User: The target is a bacterial Rieske domain-containing protein: MAFARAAKTNEITPGTIREFQVEGKAIALANVGGKFYAINNTCLHRGGPLGQGVMDKNIVTCPWHGWQYDVTTGKISQNPAVGVDCYRVEVRGEDIFVDADSPC
The starting binder is a nanobody, with each chain numbered sequentially: EVQLVESGGGLVQPGRSLTLSCAASGFVSDASLMGWYRQAPGKQRELVAAIINDRTGYADSVKGRFTISRDNAKNSIYLQMNSLRPEDTALYYCALQRSDDRRPYGPIYTYWGQGTQVTVSS

Structure prediction before any mutation:
């Protein structure tokens, strides 16, 4: 139940998403207009890497089969009852911290 | 392609339970997203519950009362509806969403059943 340093803010440019390892979990960190959001990196479809996907506003598109997620909630865009885990994020100075055990 | 057939609807008193079933035929993979939607008269269709692999999710209005499950051997999903309320009265639809696995960024297709009516009234 602890925040871990995941990345520096300048490693993720606005409008992009990148994958990082945080406490043994693959986390996709998105920068949406200067705000940072963290979701599990593993697409529910067949495990595609969301942190390698493309962003349009809050929505990441998985590069494998095109499944889309709202990075602010982790939910599938077309069916927002289900999604990947989302995590709490804190920016402390130039560092992004993620609590991978706490829902966003 | 894919055909979905719902069953299990009916007229029940408030506080009672019903189980809905949806049998899928055709090409269905374990990675397909399946779910239940409902539409009450004069309202828009709304998501009720969904399942993909071992992940489930629910609309806030049904959390704690409804449970979605999947039986892969029967190619079916179910909706256990407990503590039914008059507000749950609706036509319940099964839906299946899948990608074209042959294409990167492939389109997502949605298939719908014909619906099964649930009426909760005294």
């Amino acid at each position: 139940m602890a925040f871990a340093r995941a990345a520096k803010t300048n490693e993720i440019t606005p409008g992009t998403i990148r994958e990082f390892q945080v406490e043994g979990k693959a986390i996709a960190l998105a920068n949406v207009g200067g705000k940072f959001y963290a979701i599990n990196n593993t697409c529910l479809h067949r495990g595609g890497p969301l942190g390698q996907g493309v962003m349009d506003k809050n929505i990441v598109t998985c590069p494998w089969h095109g499944w889309q997620y709202d990075v602010t909630t982790g939910k599938i865009s077309q069916n927002p009852a289900v999604g990947v885990d989302c995590y709490r994020v804190e920016v402390r100075g130039e560092d992004i911290f993620v609590d991978a055990d706490s829902p966003c | 392609e894919v055909q979905l057939v719902e069953s299990g609807g009916g007229l029940v008193q408030p506080g009672r339970s019903l189980t809905l079933s949806c049998a899928a035929s055709g090409f269905v993979s374990d990675a397909s997203l399946m779910g239940w939607y409902r539409q009450a008269p004069g309202k828009q269709r709304e998501l009720v519950a969904a399942i993909i692999n071992d992940r489930t999710g629910y609309a806030d209005s049904v959390k704690g009362r409804f449970t979605i499950s999947r039986d892969n051997a029967k190619n079916s999903i179910y909706l256990q509806m407990n503590s039914l309320r008059p507000e749950d009265t609706a036509l319940y639809y099964c839906a299946l969403q899948r990608s074209d696995d042959r294409r990167p960024y492939g389109p997502i297709y949605t298939y719908w059943g014909q619906g099964t009516q649930v009426t909760v009234s005294s």

Advisor: Every structure and binding outcome here comes from computation, not experiment.

User: The binder's Pro104, in CDR3, grazes the target's Pro63 and Trp64. Does P104L hurt binding?

Advisor: No, predicted binding is essentially unchanged. Leucine rests against target Trp64 without evident benefit, so the starting sequence remains the working design.

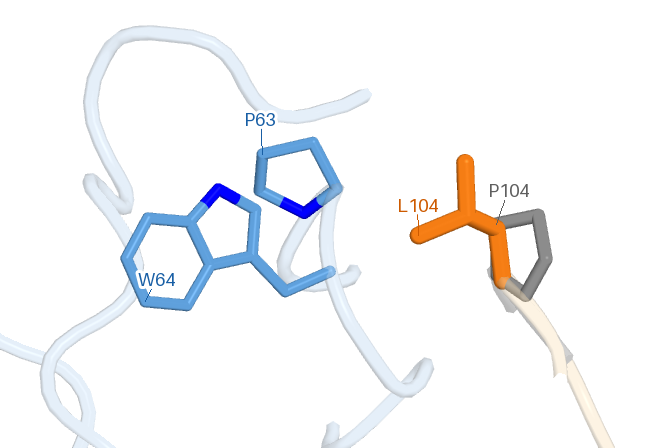
P104L is shown with the old side chain gray, the new one orange, and target Pro63 and Trp64 blue. Here and below, any dashes link polar atoms that lie close in one sampled model; the text counts only contacts that most of the models share.

User: I'm worried P104F, at the same spot, might wreck binding. Should I be?

Advisor: No, it seems to leave predicted binding alone. Phenylalanine also meets target Trp64, and binder Ser99 gains a hydrogen bond to target Trp67, but apparently neither adds much.

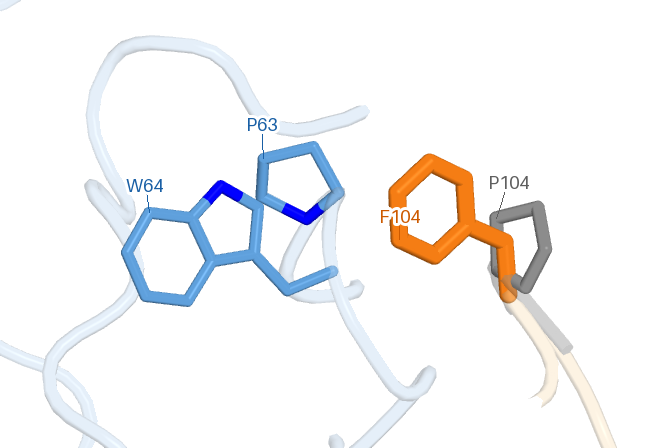
P104F is shown with target Pro63 and Trp64.

User: Tell me what P104G does to affinity.

Advisor: It lowers predicted affinity sharply, leaving no reliable binding pose. Since proline, leucine and phenylalanine all serve here, glycine may make the loop too flexible.

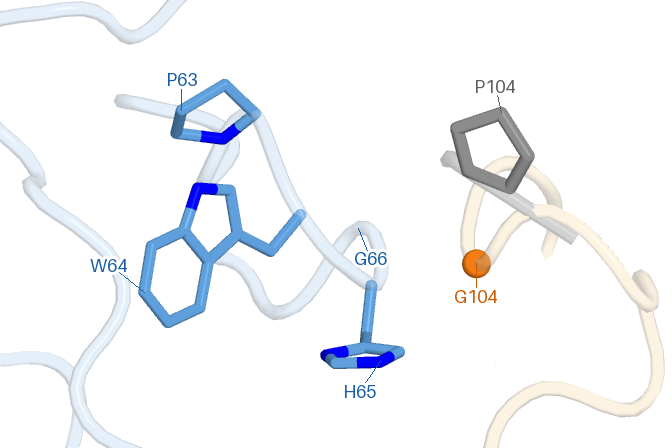
P104G is shown with target Pro63, Trp64, His65 and Gly66.

User: Asn53 in CDR2 hydrogen-bonds to the backbone of target Leu44, while Gln97 in CDR3 skims target Trp67, Gln78 and Asn79. True or false: the N53I, Q97L mutant would outperform the working design.

Advisor: False, it is predicted to underperform. Leu97 lies against target Gln78, whose backbone gains a hydrogen bond from binder Tyr37, but Ile53 only brushes target Leu44. Losing Asn53's bond may be the cost, though either edit could be responsible.

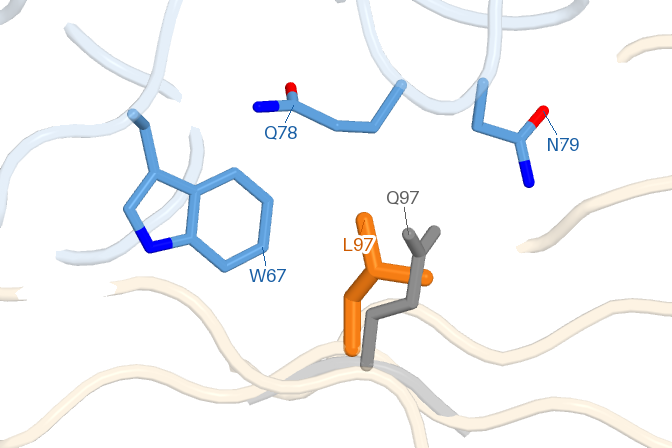
Q97L is shown with target Trp67, Gln78 and Asn79.

User: Say whether replacing that same asparagine and the CDR3 proline, with N53W and P104L, raises binding.

Advisor: It doesn't; predicted binding is flat. Trp53 hydrogen-bonds to the backbone of target Leu44 and His45, perhaps filling asparagine's role. Binder Ser99 gains a bond to target Trp67, while binder Ile52 loses its packing against target Val82.

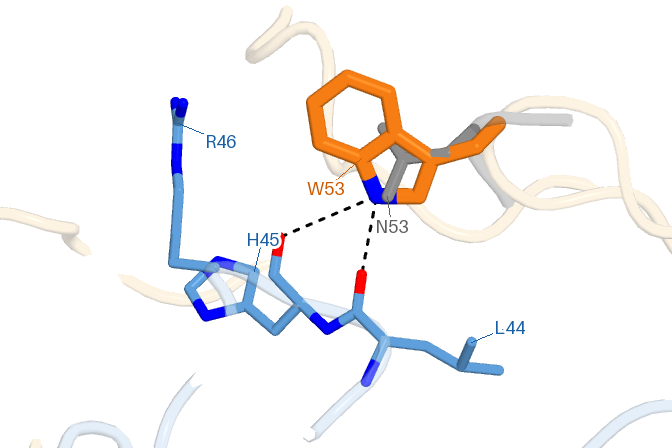
N53W is shown with target Leu44, His45 and Arg46.

User: Ser99 in CDR3 hydrogen-bonds to target His45 and sits against Trp67. Does S99Q hurt binding?

Advisor: Yes, it is predicted to hurt badly, and no dependable pose emerges. Glutamine is probably too long for the space beside those rings.

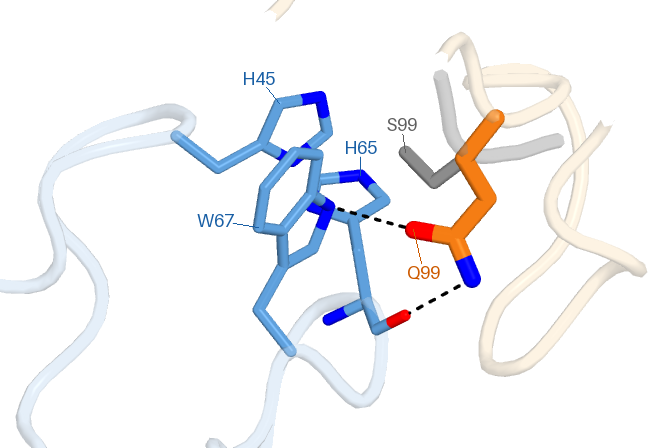
S99Q is shown with target His45, His65 and Trp67.

User: Leu33 in CDR1 nestles against target Trp67, Ile76 and Asn79. Should I worry that L33I might wreck binding?

Advisor: No, it is expected to enhance it, and L33I enters the working design. Isoleucine keeps those partners, binder Ile52 reaches target Trp67, and binder Gln97 hydrogen-bonds to target Asn79 and the Gln78 backbone. The shifted branch may let its neighbours settle closer.

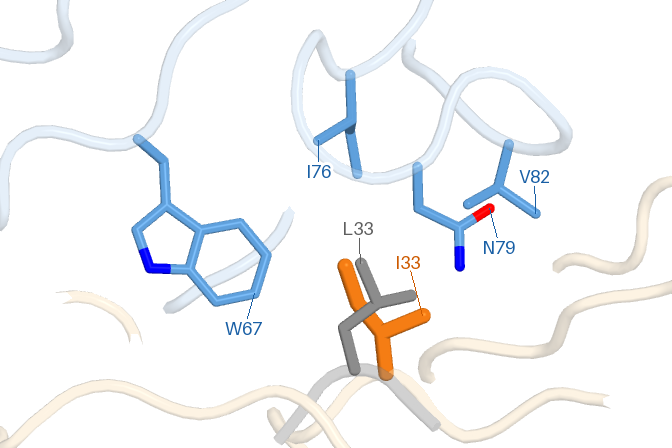
L33I is shown with target Trp67, Ile76, Asn79 and Val82.

User: Arg55 in CDR2 contacts target Leu44, bonds to the Gly83 backbone and forms a salt bridge with Asp85. Asp101 in CDR3 pairs with target Arg46 and hydrogen-bonds to His45 and His65. Tell me what R55T with D101H does to affinity.

Advisor: It lowers predicted affinity. Thr55 lies against target Leu44 and Val82, and His101 merely grazes target His65. Both salt bridges disappear, a likely cause, though their shares can't be separated.

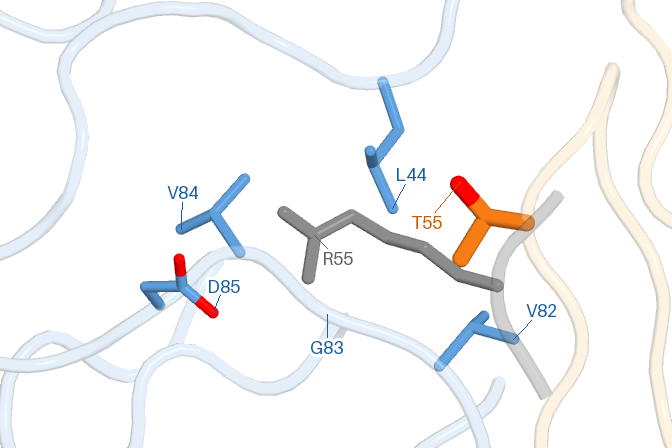
R55T is shown with target Leu44, Val82, Gly83 and Asp85.

User: Binder Ile33 meets target Trp67, Ile76 and Asn79, and Tyr105 in CDR3 covers target Thr61 and Pro63. True or false: the I33Y, Y105M mutant would outperform the working design.

Advisor: False, it is predicted to fall far behind, with no trustworthy pose. Tyrosine may crowd position 33, or methionine may poorly replace a flat ring.

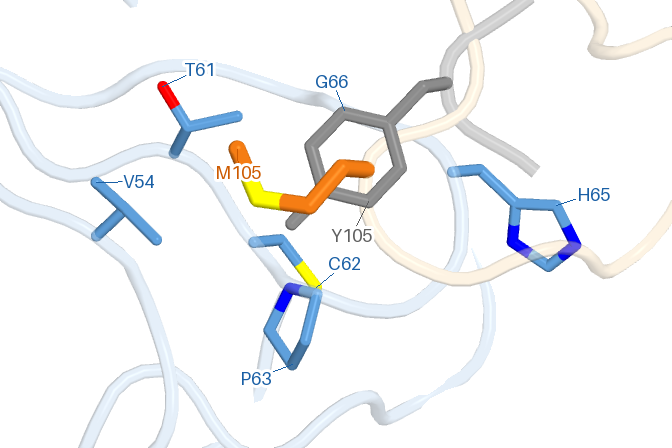
Y105M is shown with target Val54, Thr61, Cys62 and Pro63.

User: In CDR3, Ser99 now hydrogen-bonds to target His45 and Trp67, and Ile108 leans on target Trp67 and Gln78. Say whether S99T with I108A raises binding.

Advisor: It doesn't; predicted binding drops steeply, and the binder can't be placed reliably. Threonine's extra methyl may crowd a tight site, alanine may uncover the target's tryptophan, or both.

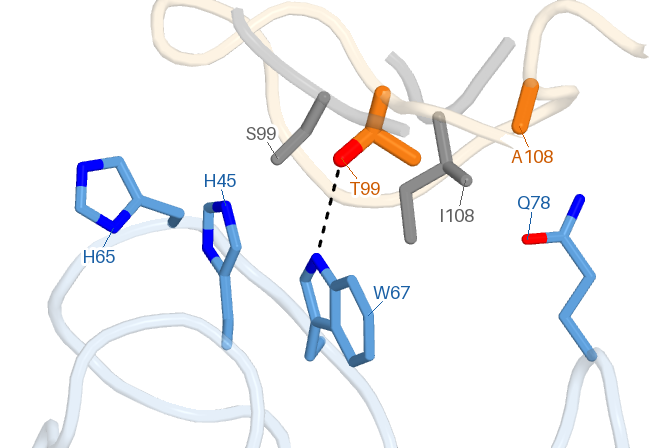
S99T and I108A are shown with target His45, His65, Trp67 and Gln78.

User: Thr56 in CDR2 brushes target Val82, and Arg103 in CDR3 brushes target His65. Does T56Q with R103K hurt binding?

Advisor: No, computed binding is about the same. Gln56 skims target Val82, and Lys103 skims target Trp64 and His65, probably too lightly to matter.

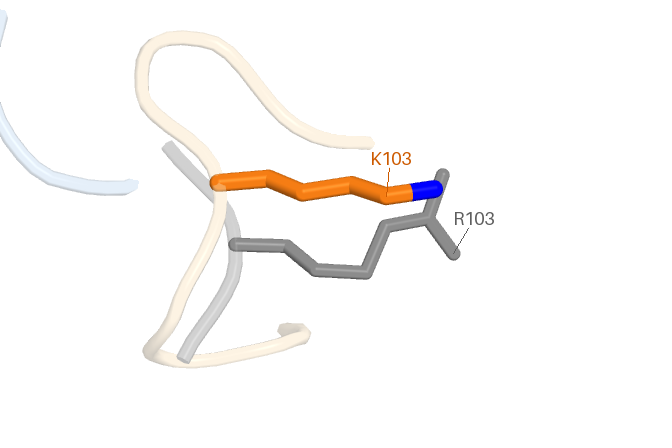
R103K is shown with no target residue near enough to draw.

User: In CDR1, Ser29 just reaches target Arg46, and Ala31 rests on target His45 and Arg46. I'm worried S29D with A31G might wreck binding. Should I be?

Advisor: No, binding is predicted to improve, so both join the working design. Asp29 forms a salt bridge with target Arg46, which also bonds to the backbone of binder Asp30. Gly31 touches the target only lightly. The charge pair plausibly helps, but neither edit is tested alone.

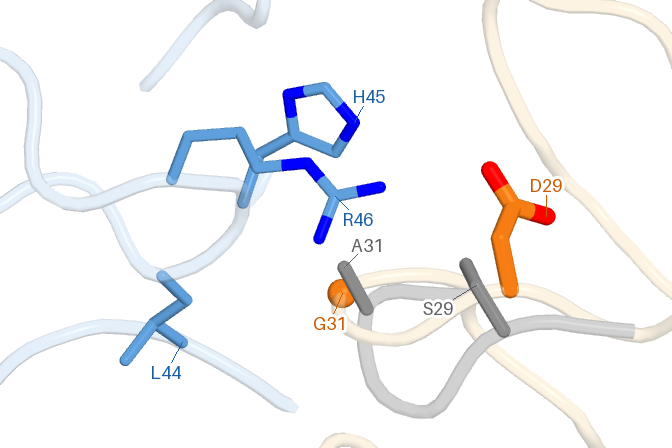
S29D and A31G are shown with target Leu44, His45 and Arg46.

User: Binder Gly31 grazes target Leu44, His45 and Trp67, while binder Asp101 still holds target His45, Arg46 and His65. Tell me what G31E with D101G does to affinity.

Advisor: It lowers predicted affinity greatly. Glu31 contacts target His45 and forms a salt bridge with Arg46, but Gly101 loses aspartate's bonds, and binder Asp30 and Ser99 lose theirs to target Arg46 and Trp67, respectively. A relocated charge apparently can't replace that network, and glycine may also loosen CDR3.

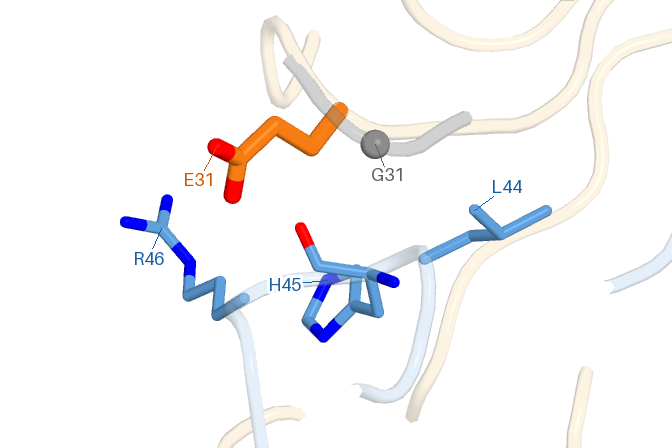
G31E is shown with target Leu44, His45 and Arg46.

User: In CDR2, Ile51 skims target Val82, and Thr56 skims target Ala81 and Val82. True or false: the I51V, T56Q mutant would outperform the working design.

Advisor: False, the two are predicted to tie. Both new residues only brush target Val82, suggesting these positions are peripheral.

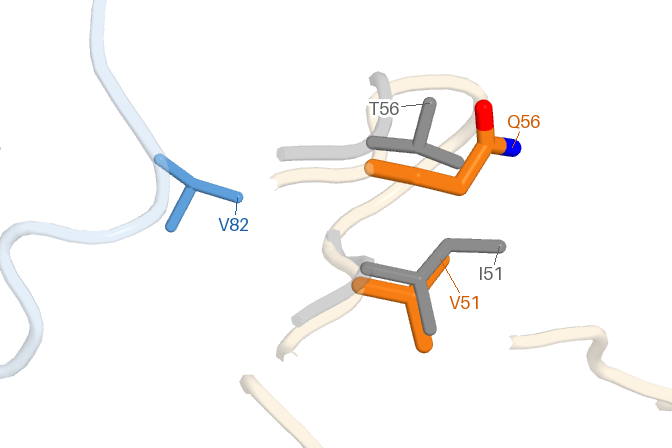
I51V and T56Q are shown with target Val82.

User: Neither Asp54 in CDR2 nor Arg103 in CDR3 now touches the target consistently. Say whether D54G with R103L raises binding.

Advisor: It does in the predictions, and the working design takes both. Gly54 makes no lasting contact and Leu103 only grazes target Trp64 and His65, so the contacts don't explain the gain.

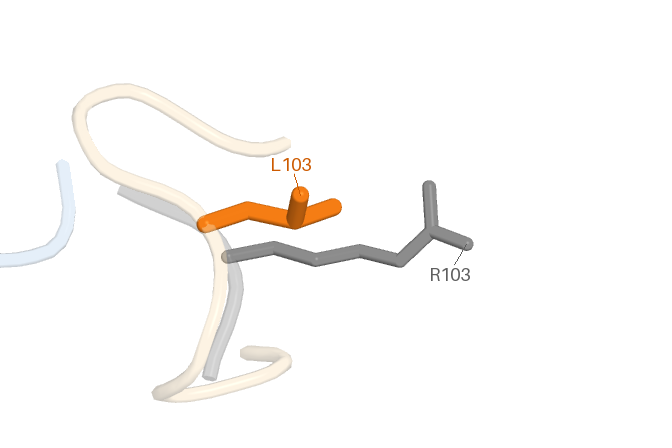
R103L is shown with no target residue near enough to draw.

User: Binder Thr56 still skims target Ala81 and Val82, and Gly106 in CDR3 brushes target His65 and Gly66. Does T56S with G106L hurt binding?

Advisor: Yes, it hurts predicted binding. Ser56 grazes target Val82, and Leu106 finds no stable partner. Despite some new contacts elsewhere, binder Leu47, Ser99 and Tyr105 lose packing against target Pro80, Trp67 and Pro63, respectively. Leucine may reshape CDR3, though its effect isn't isolated.

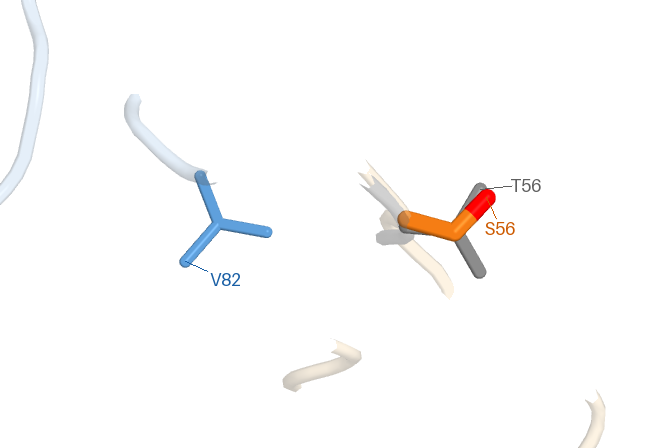
T56S is shown with target Val82.

User: Which design comes out best?

Advisor: The one carrying S29D, A31G, L33I, D54G and R103L, which has a confidently modelled interface and is predicted to bind far better than the start: EVQLVESGGGLVQPGRSLTLSCAASGFVDDGSIMGWYRQAPGKQRELVAAIINGRTGYADSVKGRFTISRDNAKNSIYLQMNSLRPEDTALYYCALQRSDDRLPYGPIYTYWGQGTQVTVSS

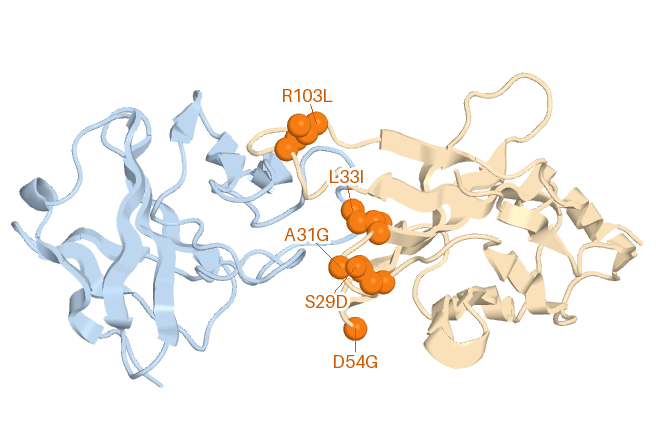
The whole complex shows the target in pale blue, the binder in pale orange and the changed side chains as orange spheres.

User: What does this target want from a binder?

Advisor: The predictions favor complementary charges: binder Asp29 and Asp101 around target Arg46, and binder Arg55 opposite target Asp85. They favor hydrophobic cover too, with binder Ile33 and Ile108 on target Trp67, binder Leu47, Ala50 and Ile52 along target Asn79 to Val82, and binder Tyr105 over target Thr61 and Pro63.

Hydrogen bonds complete the fit. The binder's small Ser99 reaches target His45 and Trp67, its Asn53 the target's Leu44 backbone, and its Gln97 target Gln78 and Asn79. Of the retained edits, only L33I shows a predicted benefit in isolation; the others come in pairs.

The predictions argue most directly against a longer side chain at binder position 99 and glycine at 104. Paired edits also caution against bulk at 33 or 106, shrinking Ile108, and removing the charges at 55 and 101.